The target was the bacterial UPF0311 protein D3874_02860.

Target sequence: MPQLQSELLFTVFAGLAPPIDIGPSGAGHMLPVYVTGGSFTGPRLRGKVLPGGGDWLRLRADGSGAIDVRICLQTDDGATIFVSYGGRLVIPPEIFAQVMDFGAAQAVDPSRYYFRTNPLFETGSADYAWLNNVVAVGQGRIGDGGVTYEVFAIT

Starting minibinder sequence: QKEKKSDSEAFIFVKIAADHFLRNGLFEEAEKLLISFLKRGGEDGEYLFAYMLKNEDFKEFLKKKKKR

The two are predicted to dock like this:
């Protein structure tokens, strides 16, 4: 049985502002959620999450979330990395209120909801250019005023 | 009394999700969401309940389920 192989790149925390309710439209119900900042730490890189990014989140007809994120990272040694990802956020209605309370959601076991993403990277830094050729998967959880992902490179 | 800031964040998502479920006819999901939010306690739960009952189809759904 083939198994997917992966390697931890980093763990990232991104603080989140309250959502902006665009309302229902022909493209679904958009709820942009802006990133206020954060940090990331991993074996080969570490640094800050720059403000100004966000999740152009959409609620789908069944209540699931379609994730659509753009953020910029800055490494401690000064490189900048653009991160782009989609994903899925599927929360049972019974725990939705608890999970969407960003300041208290850490009390909810992350296995009770589905929060997965597919990061891709762009950077002009020679030291981090290897990221340009990596496909990754993020395993996310909500709490502490934002979101936390373990980001794994598919190897 | 005005809404609290932290309650406002959770309540924003919950109200939007409730509207979304109701608009799409997902009344079982809407009820589960409402019950979950009411269990938190506080004034926002009563407001959400009253708000959701403005949807006549949802109100009728709850009446039919109550008879079971």
């Amino acid at each position: 049985m083939p198994q997917l192989q992966s390697e931890l790149l980093f763990t990232v925390f991104a603080g989140l502002a309250p959502p902006i309710d665009i309302g229902p439209s022909g493209a679904g119900h958009m709820l942009p959620v802006y990133v206020t900042g954060g940090s990331f730490t991993g074996p080969r890189l570490r640094g800050k999450v720059l403000p100004g990014g966000g999740d152009w989140l959409r609620l789908r007809a069944d209540g699931s979330g379609a994730i659509d994120v753009r953020i910029c990272l800055q490494t401690d040694d000064g490189a900048t990395i653009f991160v782009s990802y989609g994903g899925r956020l599927v929360i049972p209605p019974e725990i939705f209120a608890q999970v969407m309370d960003f300041g208290a959601a850490q009390a909810v076991d992350p296995s009770r909801y589905y929060f997965r993403t597919n990061p891709l990277f762009e950077t002009g830094s020679a030291d981090y250019a290897w990221l340009n050729n990596v496909v990754a998967v993020g395993q996310g959880r909500i709490g502490d005023g934002g979101v936390t992902y373990e980001v794994f490179a598919i190897t | 009394q005005k809404e609290k800031k932290s309650d406002s964040e959770a309540f924003i998502f919950v109200k939007i999700a409730a509207d979304h479920f109701l608009r799409n006819g997902l009344f079982e999901e809407a009820e589960k969401l409402l019950i979950s939010f009411l269990k938190r306690g506080g004034e926002d739960g009563e407001y959400l309940f009253a708000y959701m009952l403005k949807n006549e189809d949802f109100k009728e759904f709850l009446k039919k389920k109550k008879k079971r």

Nothing was measured in a laboratory: the structures and the effect of each mutation were all computed predictions.

The first mutant changed the binder's Gln1 to Ser, at a loop position that made no stable contact with the target. It ranked about the same as its parent, the best design so far, and was set aside. Serine found no partner either, suggesting that this end of the chain contributed little to recognition.

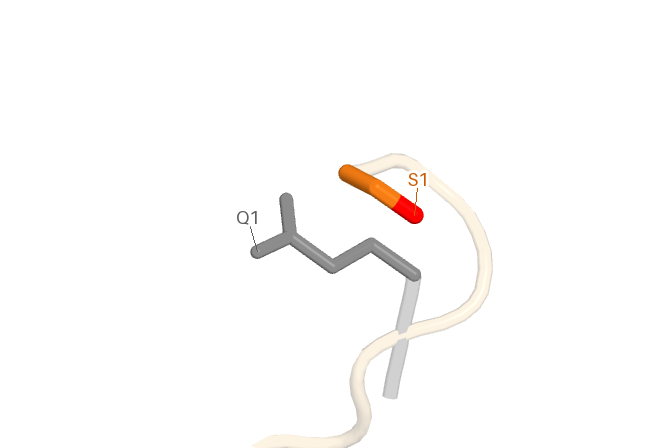
Gln1 to Ser, with the old side chain gray and the new one orange; target residues, blue in close-ups, are too distant to appear here. The close-ups each come from a single predicted structure, whose polar contacts are dashed; a bond that most other predictions lack is treated as absent in the text.

In the binder's second helix, Phe37 rested against the target's Ala97. Mutating Phe37 to Tyr left predicted affinity essentially unchanged, and the parent was retained. Tyrosine made the same contact, probably through the ring that the two residues share, with no evident benefit from its hydroxyl.

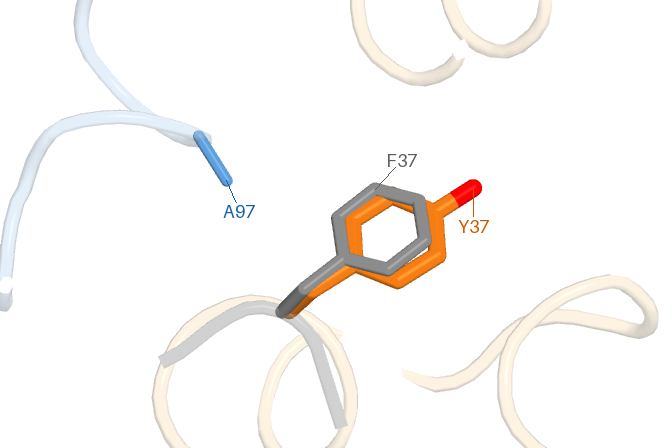
Phe37 to Tyr, beside the target's Ala97.

One turn earlier, the mutation of Leu33 to Met replaced a side chain packed against the target's Phe96. The ranking hardly moved, and leucine stayed. Methionine reached the target's Pro93 as well as Phe96, but the binder's His20 lost its packing against target Arg60 and Ala61, and binder Phe21 left target Gly63. The local gain may have been offset by these more distant losses.

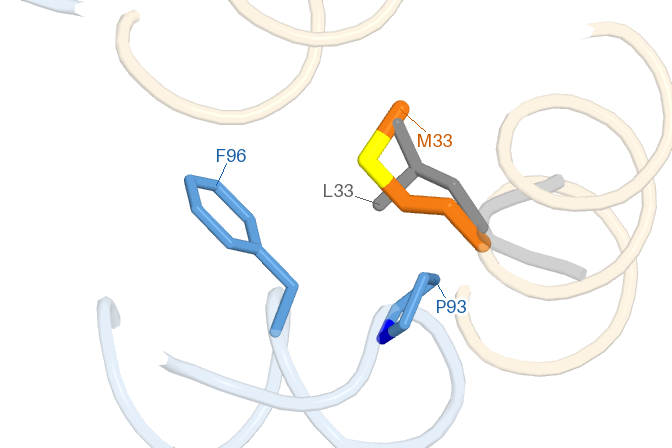
Leu33 to Met, with the target's Pro93 and Phe96.

Ile16, in the binder's first helix, lay against the target's Asp21, His29 and Leu31. Changing Ile16 to Ala gave higher predicted affinity, and this mutant became the parent. Alanine kept His29 and Leu31 while giving up Asp21. Meanwhile, binder Phe13 gained contact with target Val33 and Leu57, and binder Glu9 formed a hydrogen bond to the backbone of target Phe102. The smaller side chain plausibly let the helix settle so that its neighbours fitted better.

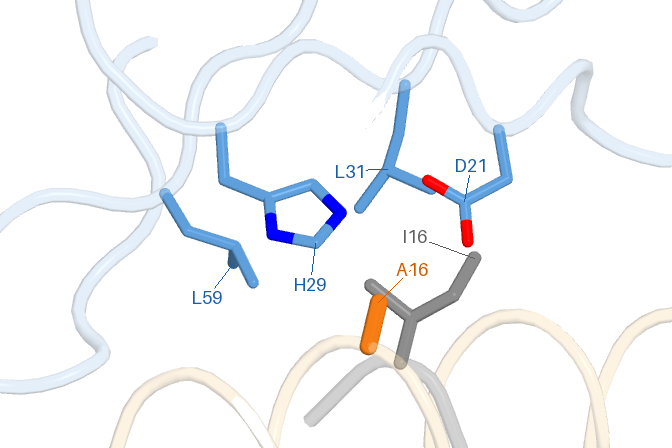
Ile16 to Ala, among the target's Asp21, His29, Leu31 and Leu59.

The mutation of Glu3 to Arg reversed the charge of a binder loop residue with no persistent target contact. Predicted affinity stayed about level, so the mutation was not adopted. Arginine also remained unengaged, which presumably left its charge with little influence on the interface.

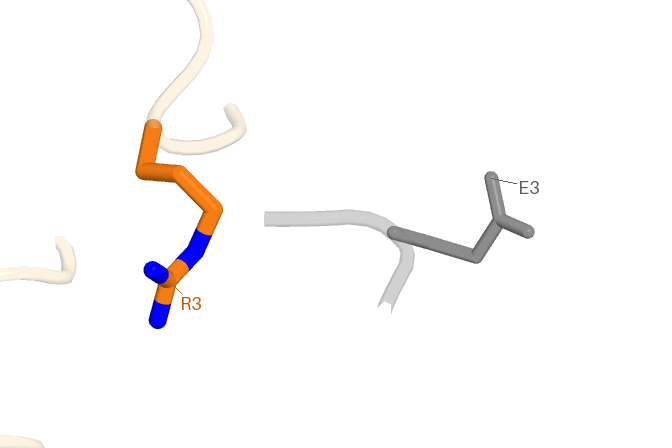
Glu3 to Arg, with the old binder laid onto the new pose and no target residue near enough to draw.

The binder's Lys32 lay against the target's Glu94 and formed a salt bridge with it. A mutant changing Lys32 to Val ranked alongside the parent, which was kept. Valine could not pair with the charge, but it touched both Glu94 and the neighbouring target Pro93. Either the salt bridge was worth little, as is common for those exposed to water, or the new packing made up for it.

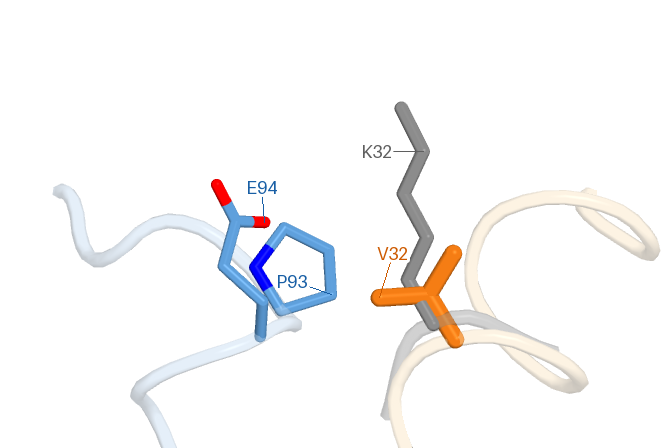
Lys32 to Val, near the target's Pro93 and Glu94.

In the first helix, His20 was mutated to Thr. The histidine had contacted the target's Leu59, Arg60 and Ala61 and made a hydrogen bond to the Arg60 backbone. This mutant ranked better and was carried forward. Threonine retained only the Ala61 contact, but binder Asn24 gained a hydrogen bond to that residue's backbone, and binder Phe21 reached target Pro93. As at position 16, removing bulk seemed to improve the fit of nearby residues, even though the mutated residue itself touched less.

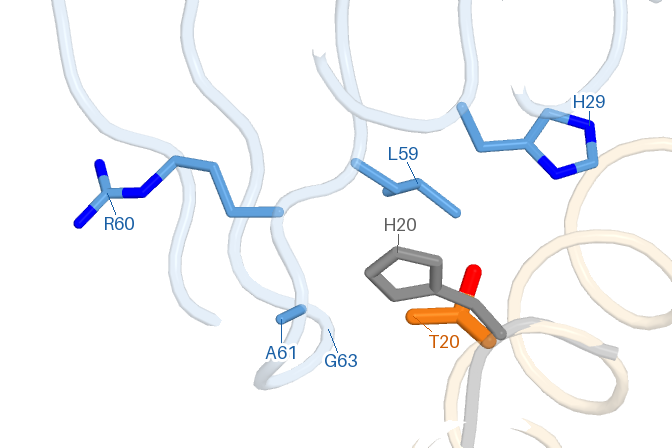
His20 to Thr, with the target's His29, Leu59, Arg60, Ala61 and Gly63.

The binder's Ser36 sat against the target's Glu94 and was hydrogen-bonded to its backbone. With the mutation of Ser36 to Tyr, predicted affinity was lower, and serine was retained. Tyrosine lay against target Ala97 and Gln98 instead. The backbone hydrogen bond disappeared, as did the salt bridge between binder Arg40 and target Asp101. The likely difficulty was that a large ring could not reproduce the close approach of a small hydroxyl to the target's main chain.

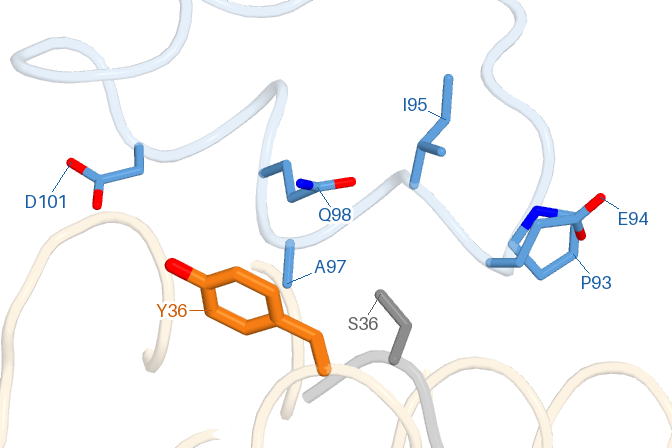
Ser36 to Tyr, with target residues including Glu94, Ala97, Gln98 and Asp101.

Another mutant changed Leu33 to Gly, at the binder position that met the target's Phe96. It ranked worse and was discarded. Glycine only grazed target Pro93, while binder Phe13 lost target Val33 and binder Phe21 lost Pro93. Since methionine had been tolerated, the position appeared to need a nonpolar side chain against Phe96. Glycine's flexibility may also have made the helix less stable.

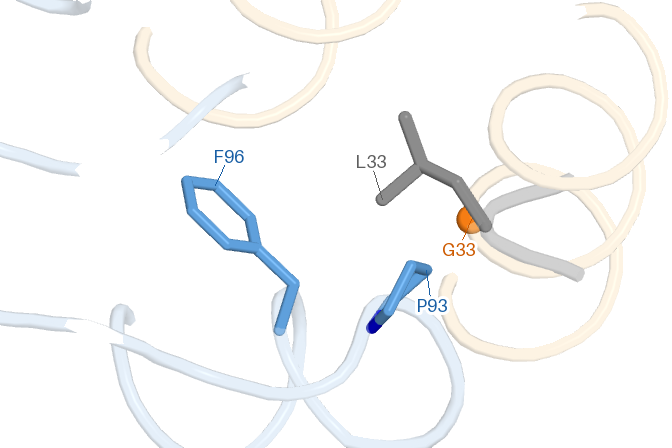
Leu33 to Gly, with the target's Pro93 and Phe96.

The mutation of Ile12 to Val shortened a first-helix side chain that rested on the target's Pro19. There was no appreciable change in predicted affinity, and the parent stood. Valine kept Pro19 and also touched target Asp21, so the extra carbon of isoleucine seemed unnecessary.

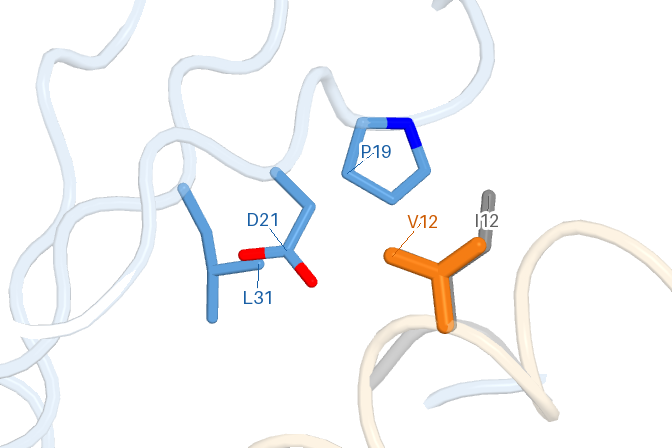
Ile12 to Val, near the target's Pro19, Asp21 and Leu31.

Three binder mutations were then made together: Glu9 to Leu, Glu29 to Leu and Leu33 to Ile. Glu9 had touched the target's Pro18, Pro19 and Phe102, bonding to the Phe102 backbone while lying near the like charge of target Asp101. Glu29 had contacted target Pro93, and Leu33 target Phe96. The combination had lower predicted affinity and was dropped.

Leu9 still touched Pro18 and Phe102 but lacked the hydrogen bond, Leu29 scarcely reached Pro93, and Ile33 stayed on Phe96. Binder Phe21 exchanged target Pro93 for Asp62, and binder Asn24 lost both its packing and its hydrogen bond with target Ala61. That rearrangement may have contributed, but no single mutation could be held responsible.

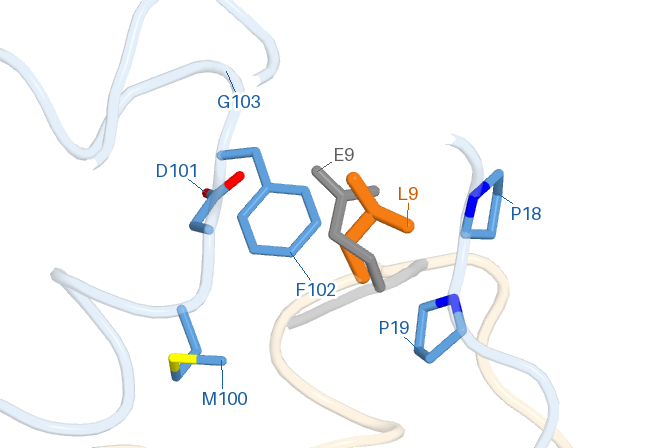
Glu9 to Leu, with the target's Pro18, Pro19 and Met100 through Gly103.

Changing Glu9 to Asp alone preserved the charge while shortening the binder side chain that met the target's Pro18, Pro19 and Phe102. The mutant ranked about level with the parent and was not kept. Aspartate touched only Pro18, losing the backbone hydrogen bond but also escaping the nearby charge of target Asp101. These effects may have cancelled, and the hydrogen bond did not appear essential.

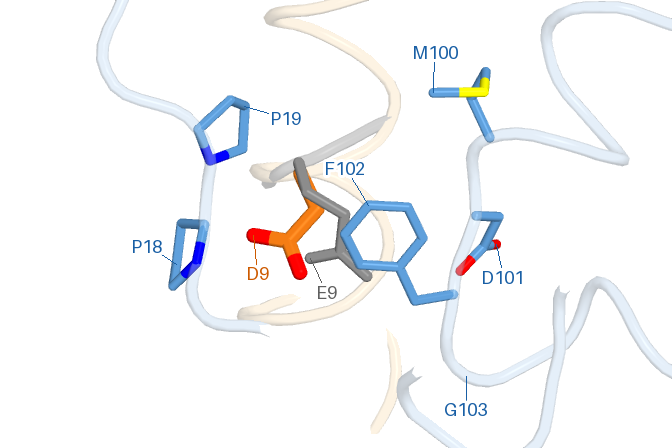
Glu9 to Asp, with target residues including Pro18, Pro19, Asp101 and Phe102.

Val14, within the binder's first helix, lay against the target's Phe96 and Ala97. Mutating Val14 to Pro gave far lower predicted affinity, and the mutant was rejected. Proline made only glancing contact with Phe96. Binder Ile12 gained target Asp21, and binder Arg40 lost its salt bridge to target Asp101. Proline lacks the amide hydrogen needed for a helical hydrogen bond, so it probably distorted the helix right beside Phe13, the binder's main aromatic contact.

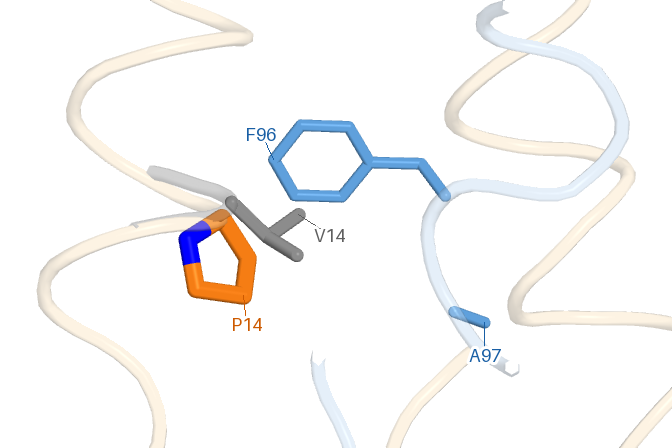
Val14 to Pro, beside the target's Phe96 and Ala97.

The next mutant combined Glu3 to Arg, Val14 to Ser and Leu33 to Val. In the parent, Glu3 had no stable partner, Val14 touched the target's Phe96 and Ala97, and Leu33 also touched Phe96. The combination ranked better, and all three mutations passed into the new parent.

Arg3 remained free, Ser14 merely brushed Phe96 and Ala97, and the binder's Val33 met both target Pro93 and Phe96. Binder Ala10 gained a main-chain hydrogen bond with the backbone of target Met100, while binder Ser36 gained contact with target Ile95 and a hydrogen bond to the Ala97 backbone. In exchange, binder Phe13 left target Val33, binder Leu26 left target Asp62, and binder Asn24 lost its hydrogen bond to target Ala61. Smaller residues around Phe96 may have let the backbones approach. Arg3 had been neutral alone in an earlier parent, which pointed toward positions 14 and 33 without distinguishing between them.

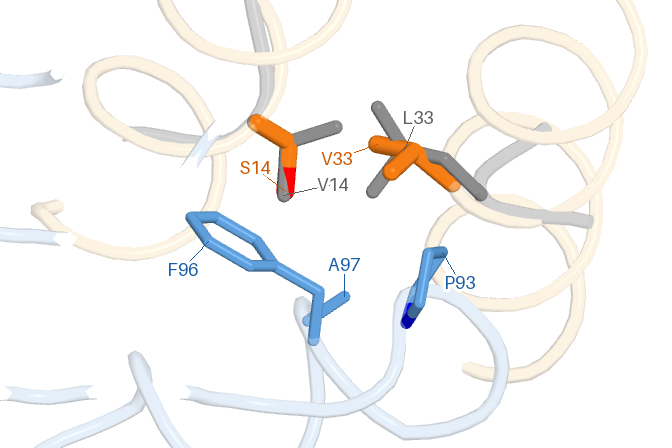
Leu33 to Val and Val14 to Ser, with the target's Pro93, Phe96 and Ala97.

The binder's Glu29, which lay against the target's Pro93, was next mutated to Asp. Predicted affinity was much the same, and glutamate stayed. Aspartate preserved both the contact and the charge, suggesting that side-chain length mattered little here.

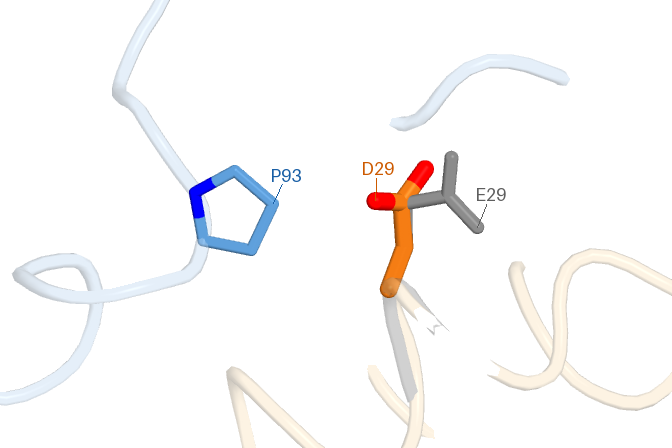
Glu29 to Asp, beside the target's Pro93.

In this parent, Ile12 touched both Pro19 and Asp21 of the target. The mutation of Ile12 to Thr ranked neither better nor worse and was left behind. Threonine kept the same partners, although binder Glu9 lost target Pro18. Like isoleucine and valine, threonine branches at its beta carbon, and that shape may have sufficed despite the added polarity.

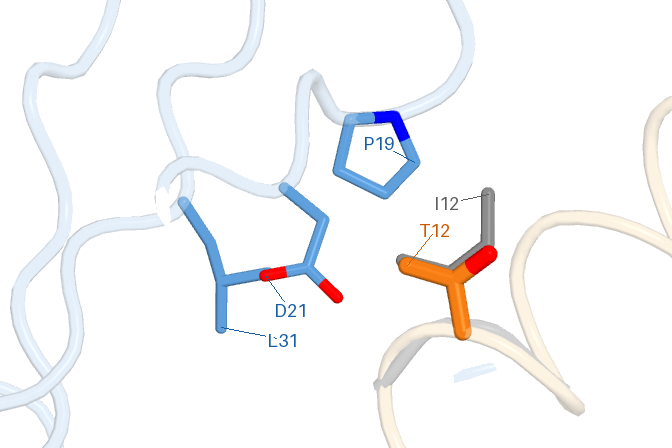
Ile12 to Thr, near the target's Pro19, Asp21 and Leu31.

Arg40, in the binder's second helix, formed a salt bridge with the target's Asp101. When Arg40 was mutated to Ile, predicted affinity held roughly steady, and the parent remained. Isoleucine lay against target Ala97 and Gln98, while binder Glu9 lost target Pro19. The salt bridge thus appeared replaceable, making its loss an unlikely sole explanation for the results with Tyr36 and Pro14.

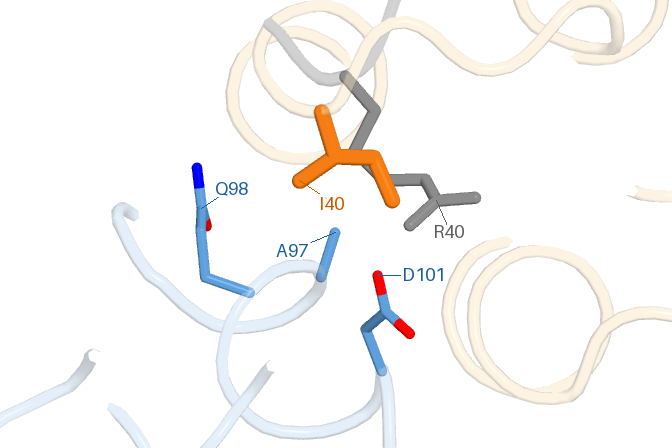
Arg40 to Ile, with the target's Ala97, Gln98 and Asp101.

A further mutant joined Asp7 to Leu, Ala10 to Met and Phe13 to Tyr. The binder's Asp7 had only skimmed target Pro18, and Ala10 had touched target Asp101 while bonding to the Met100 backbone. Phe13 had lain among the target's Pro19, Leu31, Leu57, Phe96, Met100 and Phe102. This mutant ranked worse, so the parent was kept.

Leu7 had no lasting contact, Met10 lay against target Ala97, Met100 and Asp101 without the backbone hydrogen bond, and Tyr13 kept the old partners except Leu57. Binder Arg3 gained a salt bridge to Asp101, and binder Ser6 formed hydrogen bonds to Asp101 and the backbone of target Gly103. Binder Glu9 moved clear of Asp101 but lost its packing and hydrogen bond with Phe102. A hydroxyl in a nonpolar pocket or added bulk at position 10 could have outweighed the new polar contacts, although neither was tested alone.

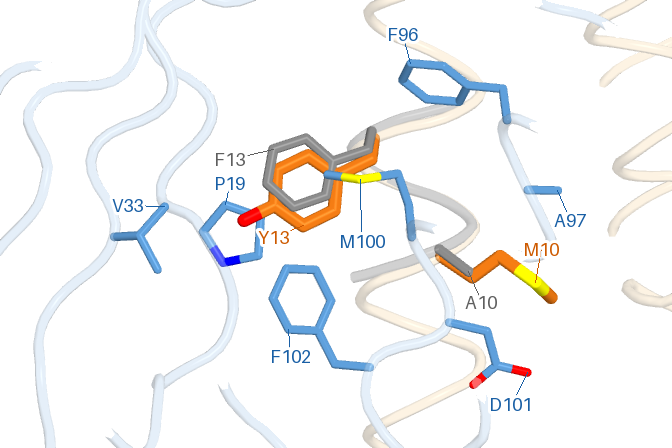
Phe13 to Tyr and Ala10 to Met, with target residues including Pro19, Phe96, Met100, Asp101 and Phe102.

The best design overall carried Glu3 to Arg, Val14 to Ser, Ile16 to Ala, His20 to Thr and Leu33 to Val. It ranked far better than the starting design, and its interface was predicted with confidence.

Final binder sequence: QKRKKSDSEAFIFSKAAADTFLRNGLFEEAEKVLISFLKRGGEDGEYLFAYMLKNEDFKEFLKKKKKR

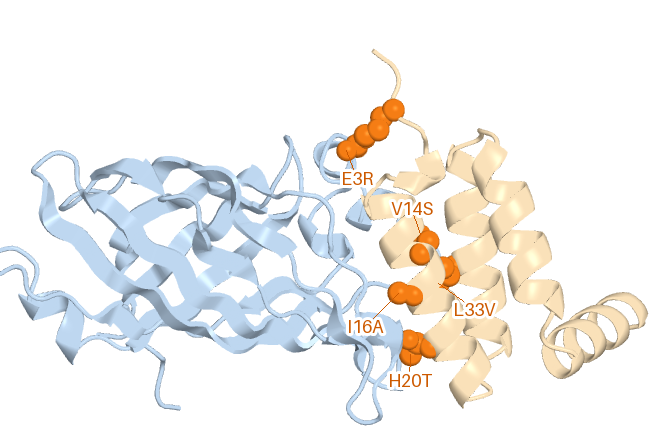
The whole final complex, with the target pale blue, the binder pale orange and the side chains that differ from the start as orange spheres.

Against this target, the predictions favored two helices that presented an aromatic anchor amid compact side chains. The binder's Phe13 occupied the nonpolar patch formed by the target's Pro19, Leu31, Leu57, Phe96, Met100 and Phe102, while binder Ala17 and Val33 also met Phe96. The clearest preferences were for smaller residues along the first helix: alanine at 16, facing target His29 and Leu31, and threonine at 20, facing target Ala61. Binder Ala10 and Ser36 made hydrogen bonds to the target's backbone and likewise seemed suited by their small size. Position 33 called for a nonpolar side chain, with valine favored in a combination that included serine at 14.

The predictions were indifferent to the single mutations tried at binder positions 1, 3, 9, 12, 29, 32, 37 and 40, even those that removed salt bridges. They disfavored glycine at 33, a bulky ring at 36 and, most strongly, proline at 14. They also argued against the combinations that put leucines at 9 and 29 or enlarged residues 10 and 13, without isolating the cause. Higher predicted affinity came with trimming side chains while preserving the helices and their nonpolar contact with the target's Phe96.